# Reading a Nanobody Interface, One Change at a Time

The target is a DUF5615 domain-containing protein from Verrucomicrobiae; DUF marks a domain whose function was unknown when the family was named. The binder is a nanobody of 116 residues.

Target sequence: MSELCLHLDEDAEAHALVRALRDRGVDVTTTSEEGLVEVSDEGQLDWAAAAGRVLLTYNAADFCRLHANRIQTGRHHAGIIVAEQQRLPVGELMRRVLRIRARLSAEVMRDRIEFLNRW

Starting nanobody: EVQLQASGGGLVQAGGSLRLSCAASRSLSEFLNFGWYRQAPGKQRELVASIDSDGDTYYPDSVKGRFAISRDNAENTVYLQMNSLKPEDTAVYYCNTLTWSVEDFWGQGTQVTVSS

Co-folded model of the target and the binder:
């Protein structure tokens, strides 16, 4: 069972969140750090999948659509976590992400979409 | 060890204002986040304000526009300015902080009573 590695898309890479995740020992990449700012949402998901990383995003509409399409066509991804459109305090964001990490392995997250508001 | 000292509670008439203080035993930069919580008798403790290391604030709708959280790095102190107080704001107020590894520390409570 492998621990989750995260990729934060551009709207999810606030300094406080990235630092707090890394200080808790979470392996985190960001769209900015990987030079992916100009890459489409599908390209982000493909990159994250190739890197074995669960993608964290605020863009529910686009990534829910991408998830559904991949399930219907037998394609794969490494997992998606959707943050609420209304921003949570960073401490609550962290608690929910860490709860997911404690309960779900990288293998379990494959082809799965999770919503922070349920955690 | 992290210690938080909350103060500034008291009795105030509806419509009044009160400022709570939370003095930290360490530099505020050592923390991810500070929050103010309140608990009224028979109710669950609820968050009423937070400020993170990026300076981003959060308020639930019940206090938004009336409460303001701020910090003074030179004094290692976080404040809660409470304006337009209502009887339903009556509660014990607690300050809380999270370390960068998301470890909780809590101050002792300070009573706020708003009379009509």
């Amino acid at each position: 069972m492998s621990e989750l590695c995260l990729h934060l898309d551009e709207d999810a890479e606030a300094h406080a969140l990235v630092r707090a995740l890394r200080d808790r020992g979470v392996d985190v990449t960001t769209t900015s750090e990987e030079g992916l700012v100009e890459v489409s949402d599908e390209g982000q998901l493909d990159w994250a999948a190739a890197a074995g990383r669960v993608l964290l995003t605020y863009n529910a509409a686009d990534f829910c659509r991408l998830h559904a399409n991949r399930i219907q066509t037998g394609r794969h991804h490494a997992g998606i976590i959707v943050a609420e459109q209304q921003r949570l305090p960073v401490g609550e964001l962290m608690r929910r992400v860490l709860r997911i990490r404690a309960r779900l392995s990288a293998e379990v997250m494959r082809d799965r979409i999770e919503f922070l508001n349920r955690w | 060890e992290v210690q938080l000292q909350a103060s500034g509670g008291g009795l105030v008439q509806a419509g009044g204002s009160l400022r709570l203080s939370c003095a930290a035993s360490r530099s505020l930069s050592e923390f991810l986040n500070f929050g103010w919580y309140r608990q009224a008798p028979g109710k669950q403790r609820e968050l009423v304000a937070s400020i993170d290391s990026d300076g981003d604030t959060y308020y639930p709708d019940s206090v938004k526009g009336r409460f303001a959280i701020s910090r003074d790095n030179a004094e290692n102190t976080v404040y809660l300015q409470m304006n337009s107080l209502k009887p339903e704001d009556t509660a014990v107020y607690y300050c809380n902080t999270l370390t960068w590894s998301v470890e909780d520390f809590w101050g002792q409570g300070t009573q706020v009573t708003v009379s009509s």

Residues are numbered sequentially along each chain. The structures and binding effects described here are all computed, not measured, so they are plausible predictions and no more.

The site lies mainly on two target helices. One offers His15, Ala16, Arg19, Ala20, Asp23 and Arg24; the other offers Gly91, Met94, Arg95 and Leu98, with Val90 at its start and Pro89 in the loop just before. It is a mixed surface, with small and greasy patches set among charged side chains.

All three binding loops of the starting nanobody take part. In CDR1, Leu32 sits against the target's Ala16, Ala20 and Val90. In CDR2, Asp54 hydrogen-bonds to the target's backbone at Ala16. In CDR3, Trp100 lies along the first helix, while Asp104 forms a salt bridge with the target's Arg95. Each design below makes one change to the current lead.

## CDR2 above Val90, Ala16 and Pro89

Q: Asp52 of the binder rests against the target's Val90. Would swapping the current lead for the variant with leucine in place of Asp52 improve predicted binding?

A: No, it is a large predicted setback, and the starting design remains the current lead. The model finds no placement it can trust for the variant. Leucine is bulkier and uncharged, and either difference may count against it.

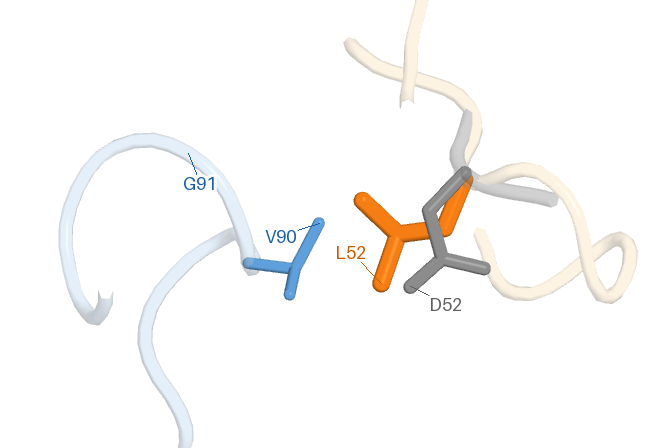
Leucine (orange) in place of Asp52 (gray), laid onto the earlier design's pose, with the target's Val90 and Gly91 in blue. Only one of the repeated predictions is pictured each time, with dashes for its possible hydrogen bonds; some don't hold up in repeat predictions, and the text doesn't count them.

Q: Ser53 makes only slight contact with the target's Ala16. True or false: threonine in place of Ser53 is predicted to strengthen the current lead's binding.

A: False; predicted binding gets weaker, and the current lead stays. Threonine does press more fully against Ala16, so extra contact is no guarantee of a gain. Its added bulk is perhaps unwelcome here.

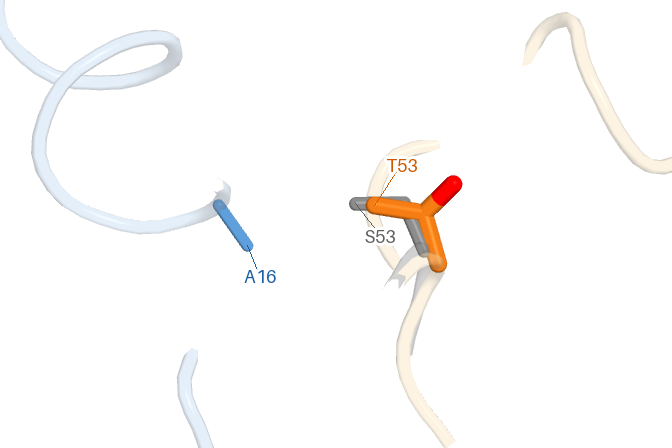
Threonine in place of Ser53, beside the target's Ala16.

Q: Ser50 just grazes the target's Pro89. I'd be glad to know whether valine in place of Ser50 is predicted to lose or gain affinity relative to the current lead.

A: It loses affinity, by a wide margin in the prediction, so the current lead is kept. The modelled complex is too uncertain to read contacts from. Valine gives up serine's polar hydroxyl, which may matter, but the contacts do not settle the question.

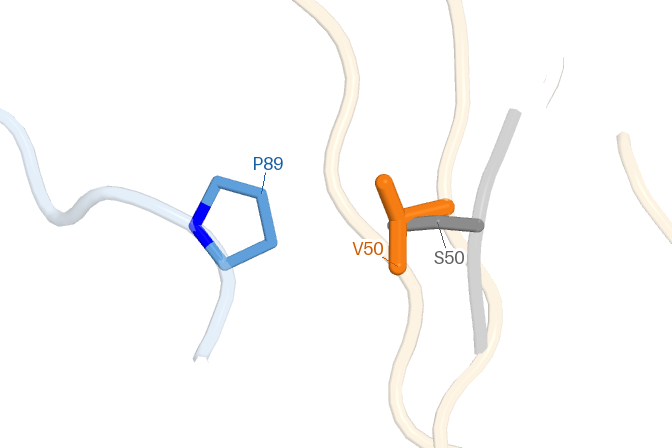
Valine in place of Ser50, near the target's Pro89.

## CDR3 on the first helix, and CDR2 beside it

Q: Trp100 spreads over the target's Ala16, Arg19, Ala20 and Asp23. In predicted binding, is tyrosine in place of Trp100 an improvement or a regression over the current lead?

A: An improvement, according to the prediction, and this design becomes the current lead. Tyrosine keeps Arg19, Ala20 and Asp23 and lets go of Ala16. A smaller aromatic ring probably suits this stretch of helix better.

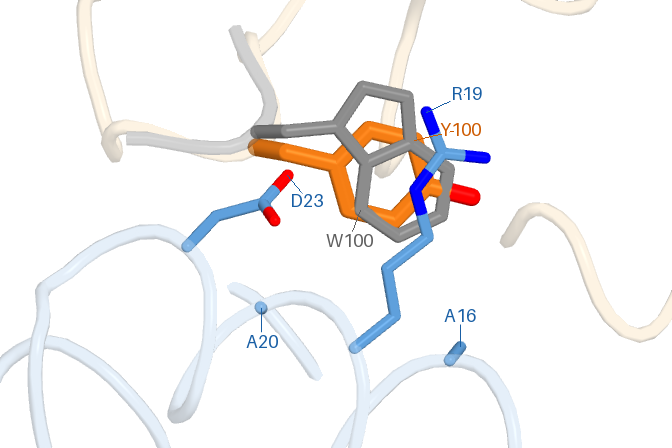
Tyrosine in place of Trp100, with the target's Ala16, Arg19, Ala20 and Asp23.

Q: The side chain of Asp54 hydrogen-bonds to the target's backbone at His15 and Ala16, and also rests against both residues. Predict the outcome of phenylalanine in place of Asp54 on the current lead's complex formation.

A: Complex formation is predicted to be strongly disfavoured, and the current lead is unchanged. No dependable pose emerges. Phenylalanine's side chain cannot form hydrogen bonds like those of aspartate, which is the likely reason.

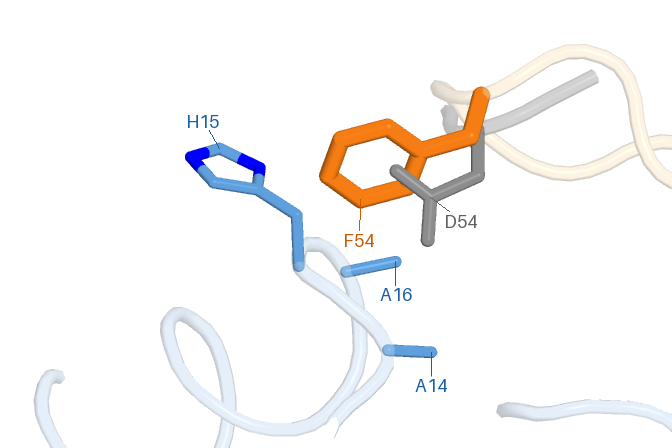
Phenylalanine in place of Asp54, laid onto the earlier design's pose, with the target's Ala14, His15 and Ala16.

## CDR1 between the helices, and the Pro89 end of CDR2

Q: Leu32 fits against the target's Ala16, Ala20 and Val90. Would phenylalanine in place of Leu32 tighten or loosen the current lead's predicted grip?

A: Loosen it, and by a lot in the prediction; the current lead holds. The model cannot place this variant with confidence. Phenylalanine is just as greasy but larger, so the trouble may be one of size.

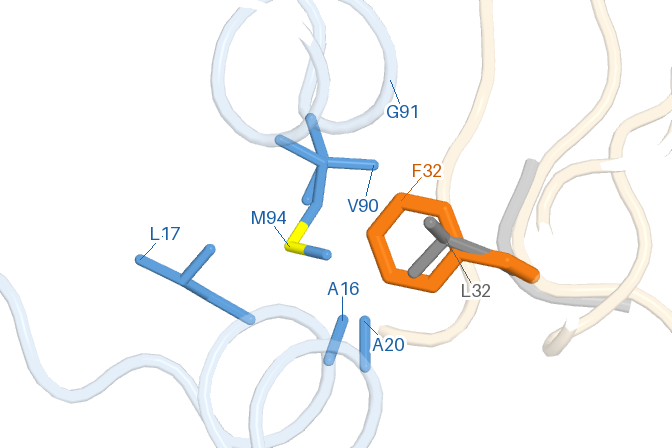
Phenylalanine in place of Leu32, laid onto the earlier design's pose, with the target's Ala16, Leu17, Ala20, Val90, Gly91 and Met94.

Q: Tyr58 sits against the target's Pro89. Would swapping the current lead for the variant with threonine in place of Tyr58 improve predicted binding?

A: No, a predicted setback, and the current lead stays in place. Threonine still reaches Pro89, but without an aromatic ring it probably offers the proline a poorer surface.

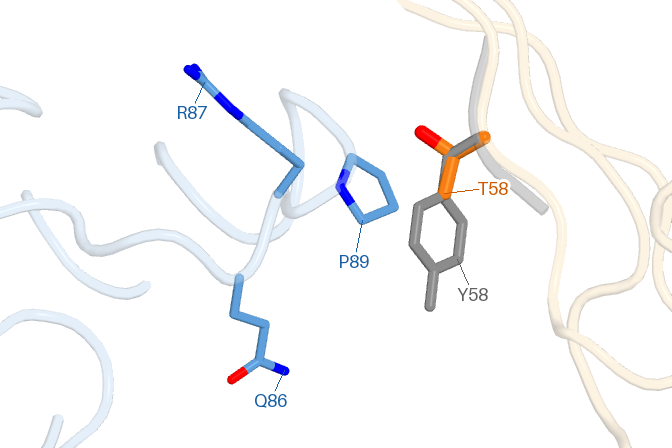
Threonine in place of Tyr58, with the target's Gln86, Arg87 and Pro89.

Q: Leu32, with its contacts to the target's Ala16, Ala20 and Val90, is changed again. True or false: tyrosine in place of Leu32 is predicted to strengthen the current lead's binding.

A: False; predicted binding gets much weaker, and the current lead is retained. Once more the model offers no reliable pose. Tyrosine, like phenylalanine, is larger than leucine, which again suggests limited room.

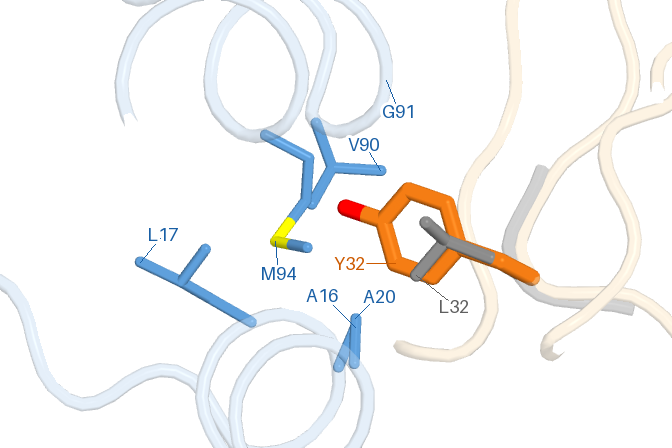
Tyrosine in place of Leu32, laid onto the earlier design's pose, with the target's Ala16, Leu17, Ala20, Val90, Gly91 and Met94.

Q: Back at Tyr58 and its contact with the target's Pro89, can you tell me whether leucine in place of Tyr58 is predicted to lose or gain affinity relative to the current lead?

A: It loses affinity, and the predicted drop is large; the current lead carries on. Leucine leaves Pro89 for the target's Arg87 and Leu88, while the binder's Val102 picks up Arg95. These new contacts don't make up the difference, perhaps because the aromatic ring is gone.

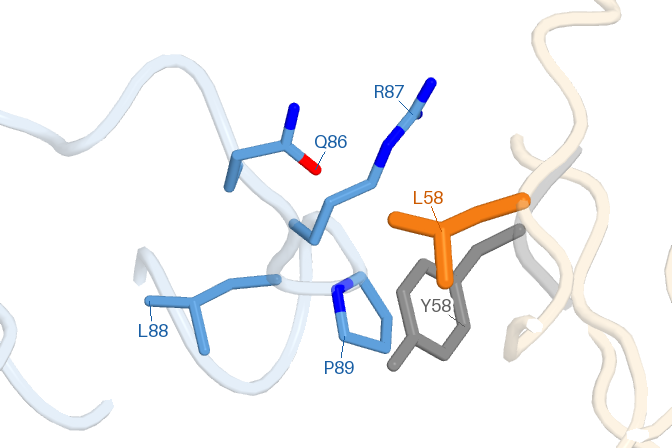
Leucine in place of Tyr58, with the target's Gln86, Arg87, Leu88 and Pro89.

## CDR3 along both helices

Q: Tyr100 now covers the target's Arg19, Ala20 and Asp23. In predicted binding, is arginine in place of Tyr100 an improvement or a regression over the current lead?

A: A regression, the prediction says, so the current lead is kept. The nanobody settles in a different pose, where residue 100 holds Arg19 only through a hydrogen bond from its own backbone. Arginine lacks the aromatic ring and brings a positive charge towards Arg19, which may explain the result.

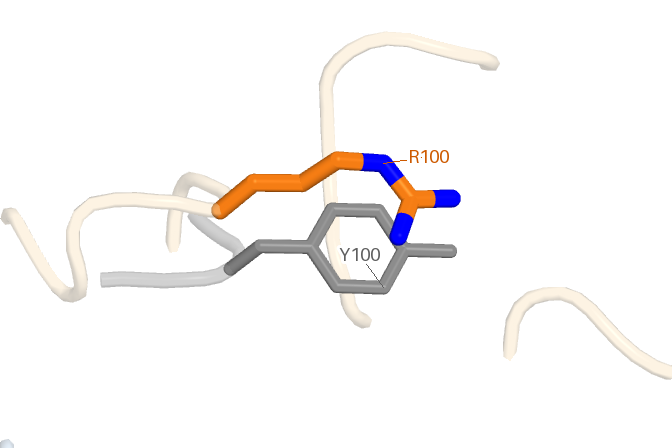
Arginine in place of Tyr100, with the old binder laid onto the new pose; no target residue is close enough to be drawn.

Q: Val102 rests on the target's Met94. Predict the outcome of glutamate in place of Val102 on the current lead's complex formation.

A: Complex formation is predicted to be heavily disfavoured, and the current lead does not change. The modelled pose is not trustworthy. A charged side chain is probably a poor partner for greasy Met94.

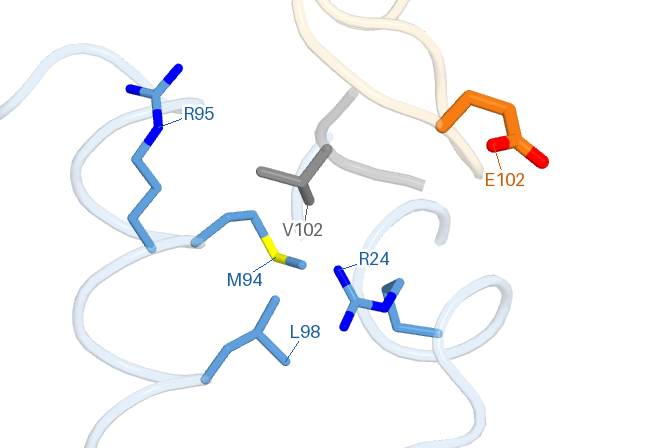
Glutamate in place of Val102, laid onto the earlier design's pose, with the target's Arg24, Met94, Arg95 and Leu98.

## CDR2 and CDR1 over the Val90 side

Q: Ser53 still has just a light touch on the target's Ala16. Would histidine in place of Ser53 tighten or loosen the current lead's predicted grip?

A: Loosen it, the prediction suggests, leaving the current lead as it was. Histidine finds no steady partner and the pose shifts. The binder's Tyr37 gains hydrogen bonds to the target's Glu92 and Arg95, and Ser50 gains Pro89, but Leu32 loses Ala20 and Val90, and Asn33 loses Val90. Histidine's bulk may be what pushes the loop away.

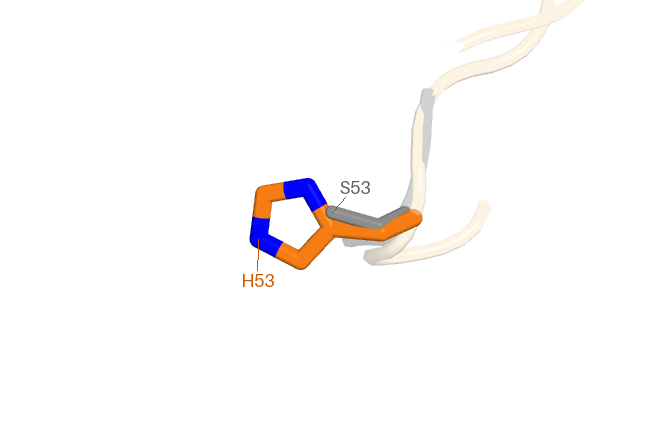
Histidine in place of Ser53, with the old binder laid onto the new pose; no target residue is close enough to be drawn.

Q: Asn33 sits against the target's Val90. Would swapping the current lead for the variant with tyrosine in place of Asn33 improve predicted binding?

A: No, a severe predicted setback, and the current lead remains. The model gives no clear view of how this variant would sit. Tyrosine is much larger than asparagine, and may simply be too big for the space.

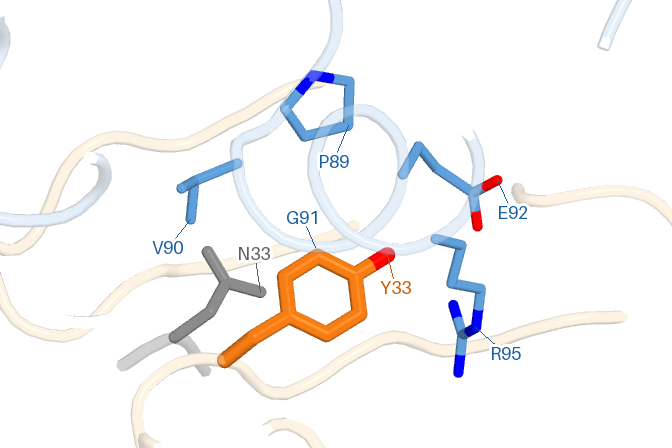
Tyrosine in place of Asn33, with the target's Pro89, Val90, Gly91, Glu92 and Arg95.

## CDR3 at Met94 and Arg24

Q: Val102 and its contact with the target's Met94 come up again. True or false: methionine in place of Val102 is predicted to strengthen the current lead's binding.

A: True, predicted binding improves, and this design becomes the current lead. Methionine keeps Met94 and adds the target's Arg24 and Gly91. A longer side chain that is still greasy likely covers more of this surface.

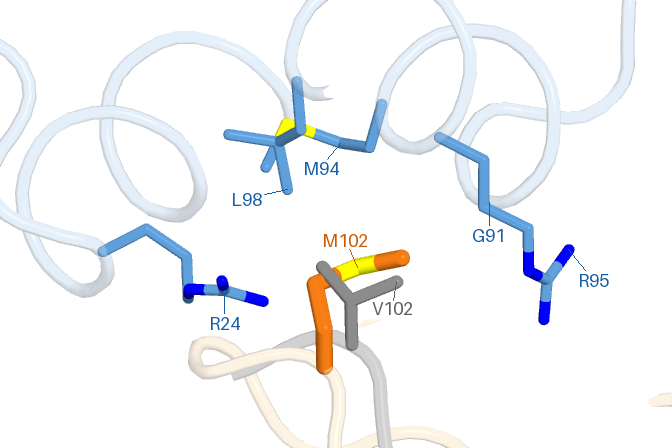
Methionine in place of Val102, with the target's Arg24, Gly91, Met94, Arg95 and Leu98.

Q: Ser101 hydrogen-bonds to the target's Arg24 through its own backbone, not its side chain. Is tryptophan in place of Ser101 predicted to lose or gain affinity relative to the current lead?

A: It loses affinity, with a large predicted drop, and the current lead stands. No convincing pose is found. Any residue has a backbone to offer, so the likely problem is tryptophan's bulk disturbing the loop.

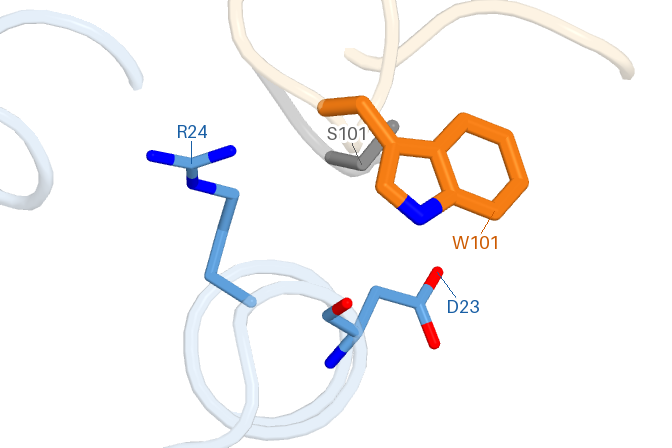
Tryptophan in place of Ser101, with the target's Asp23 and Arg24.

## CDR2 and CDR1 around Val90

Q: Asp52 keeps its place against the target's Val90. In predicted binding, is glutamate in place of Asp52 an improvement or a regression over the current lead?

A: A regression, and a large one in the prediction; the current lead is untouched. The model cannot commit to a pose. Glutamate keeps the negative charge but is longer, so charge alone does not seem to be enough here.

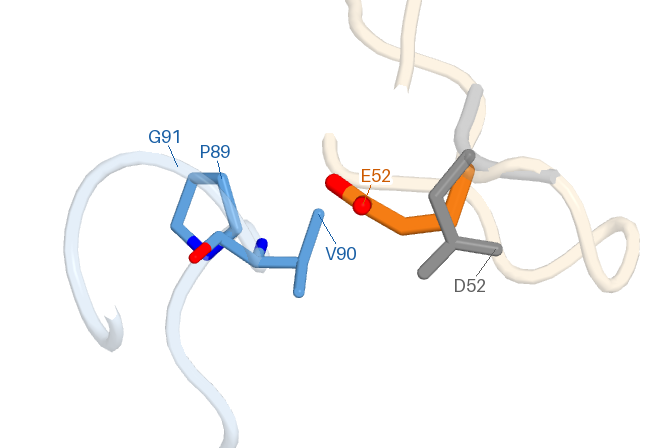
Glutamate in place of Asp52, laid onto the earlier design's pose, with the target's Pro89, Val90 and Gly91.

Q: Asn33 still rests on the target's Val90. Predict the outcome of aspartate in place of Asn33 on the current lead's complex formation.

A: Complex formation is predicted to be favoured, and this design becomes the current lead. Aspartate touches Val90 just as asparagine did, so the listed contacts don't explain the gain. One possibility is that a negative charge of about the same size suits a site rich in arginine.

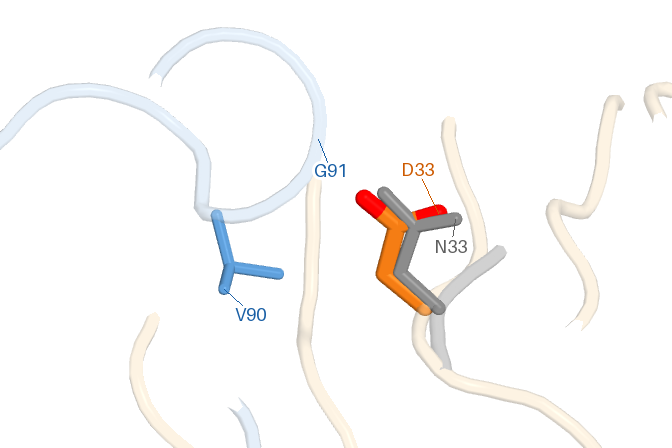
Aspartate in place of Asn33, with the target's Val90 and Gly91.

Q: Leu32 still holds the target's Ala16, Ala20 and Val90. Would tryptophan in place of Leu32 tighten or loosen the current lead's predicted grip?

A: Loosen it, by a wide predicted margin, so the current lead stays. Tryptophan keeps only Ala16, and the pose shifts. Tyr37 gains contacts with the target's Glu92 and Arg95, but Asp33 and Asp52 lose Val90, and Asp54 loses its hydrogen bond at His15. Size is again the likely culprit.

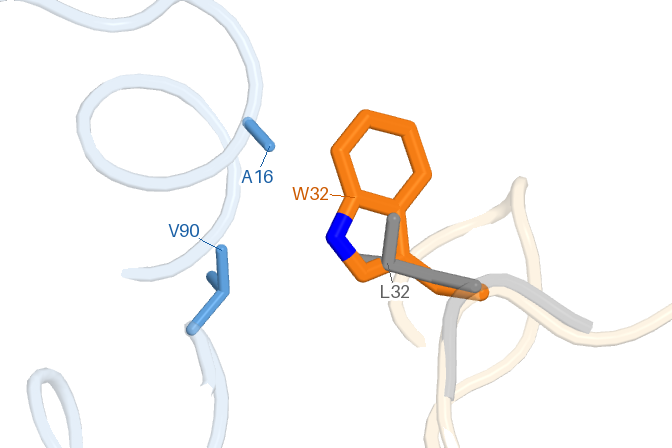
Tryptophan in place of Leu32, with the old binder laid onto the new pose and the target's Ala16 and Val90 drawn.

## The finished interface

The best design overall carries three changes from the start: aspartate at 33, tyrosine at 100 and methionine at 102. It is predicted to bind far better than the starting nanobody, and its modelled interface is confident.

Final nanobody: EVQLQASGGGLVQAGGSLRLSCAASRSLSEFLDFGWYRQAPGKQRELVASIDSDGDTYYPDSVKGRFAISRDNAENTVYLQMNSLKPEDTAVYYCNTLTYSMEDFWGQGTQVTVSS

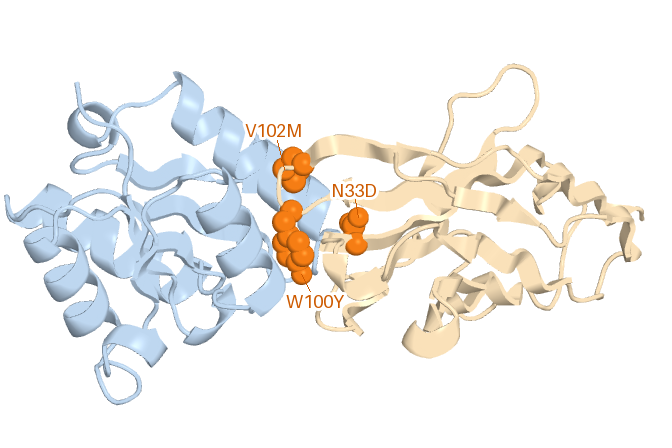
The whole final complex, with the target in pale blue, the binder in pale orange, and the side chains that differ from the start as orange spheres.

## What this target wants from a binder

The predictions favor a binder that fits closely against both helices. At position 32 they favor leucine, which reaches the target's Ala16, Ala20 and Val90; all three larger aromatics fare far worse. Next door, position 33 favors a compact side chain against Val90, with aspartate ahead of asparagine and tyrosine far behind.

In CDR2, Asp54 appears valuable for its side-chain hydrogen bonds to the target's backbone at His15 and Ala16, though only phenylalanine was tried instead. Asp52 is best left alone, since neither greasy leucine nor longer glutamate is tolerated in the predictions. Serine is favored at 53 over threonine and histidine, and at 50 over valine, the one alternative tried. Position 58 favors tyrosine against Pro89. The final model also shows Asp56 in a salt bridge with the target's Arg87, and Leu47 against Pro89, but neither was tested by a change.

In CDR3, position 100 favors an aromatic side chain along Arg19, Ala20 and Asp23, with tyrosine ahead of tryptophan and arginine behind. Position 102 favors a greasy side chain for Met94: methionine is better than valine, and charged glutamate much worse. Ser101 holds Arg24 through its backbone, and tryptophan there is predicted to be costly.

What to avoid, then, is bulk at 32, 33 and 101, charge at 102, and the loss of the aromatic ring at 58 or 100. New contacts alone are a poor guide: several weaker designs gained some while losing others elsewhere.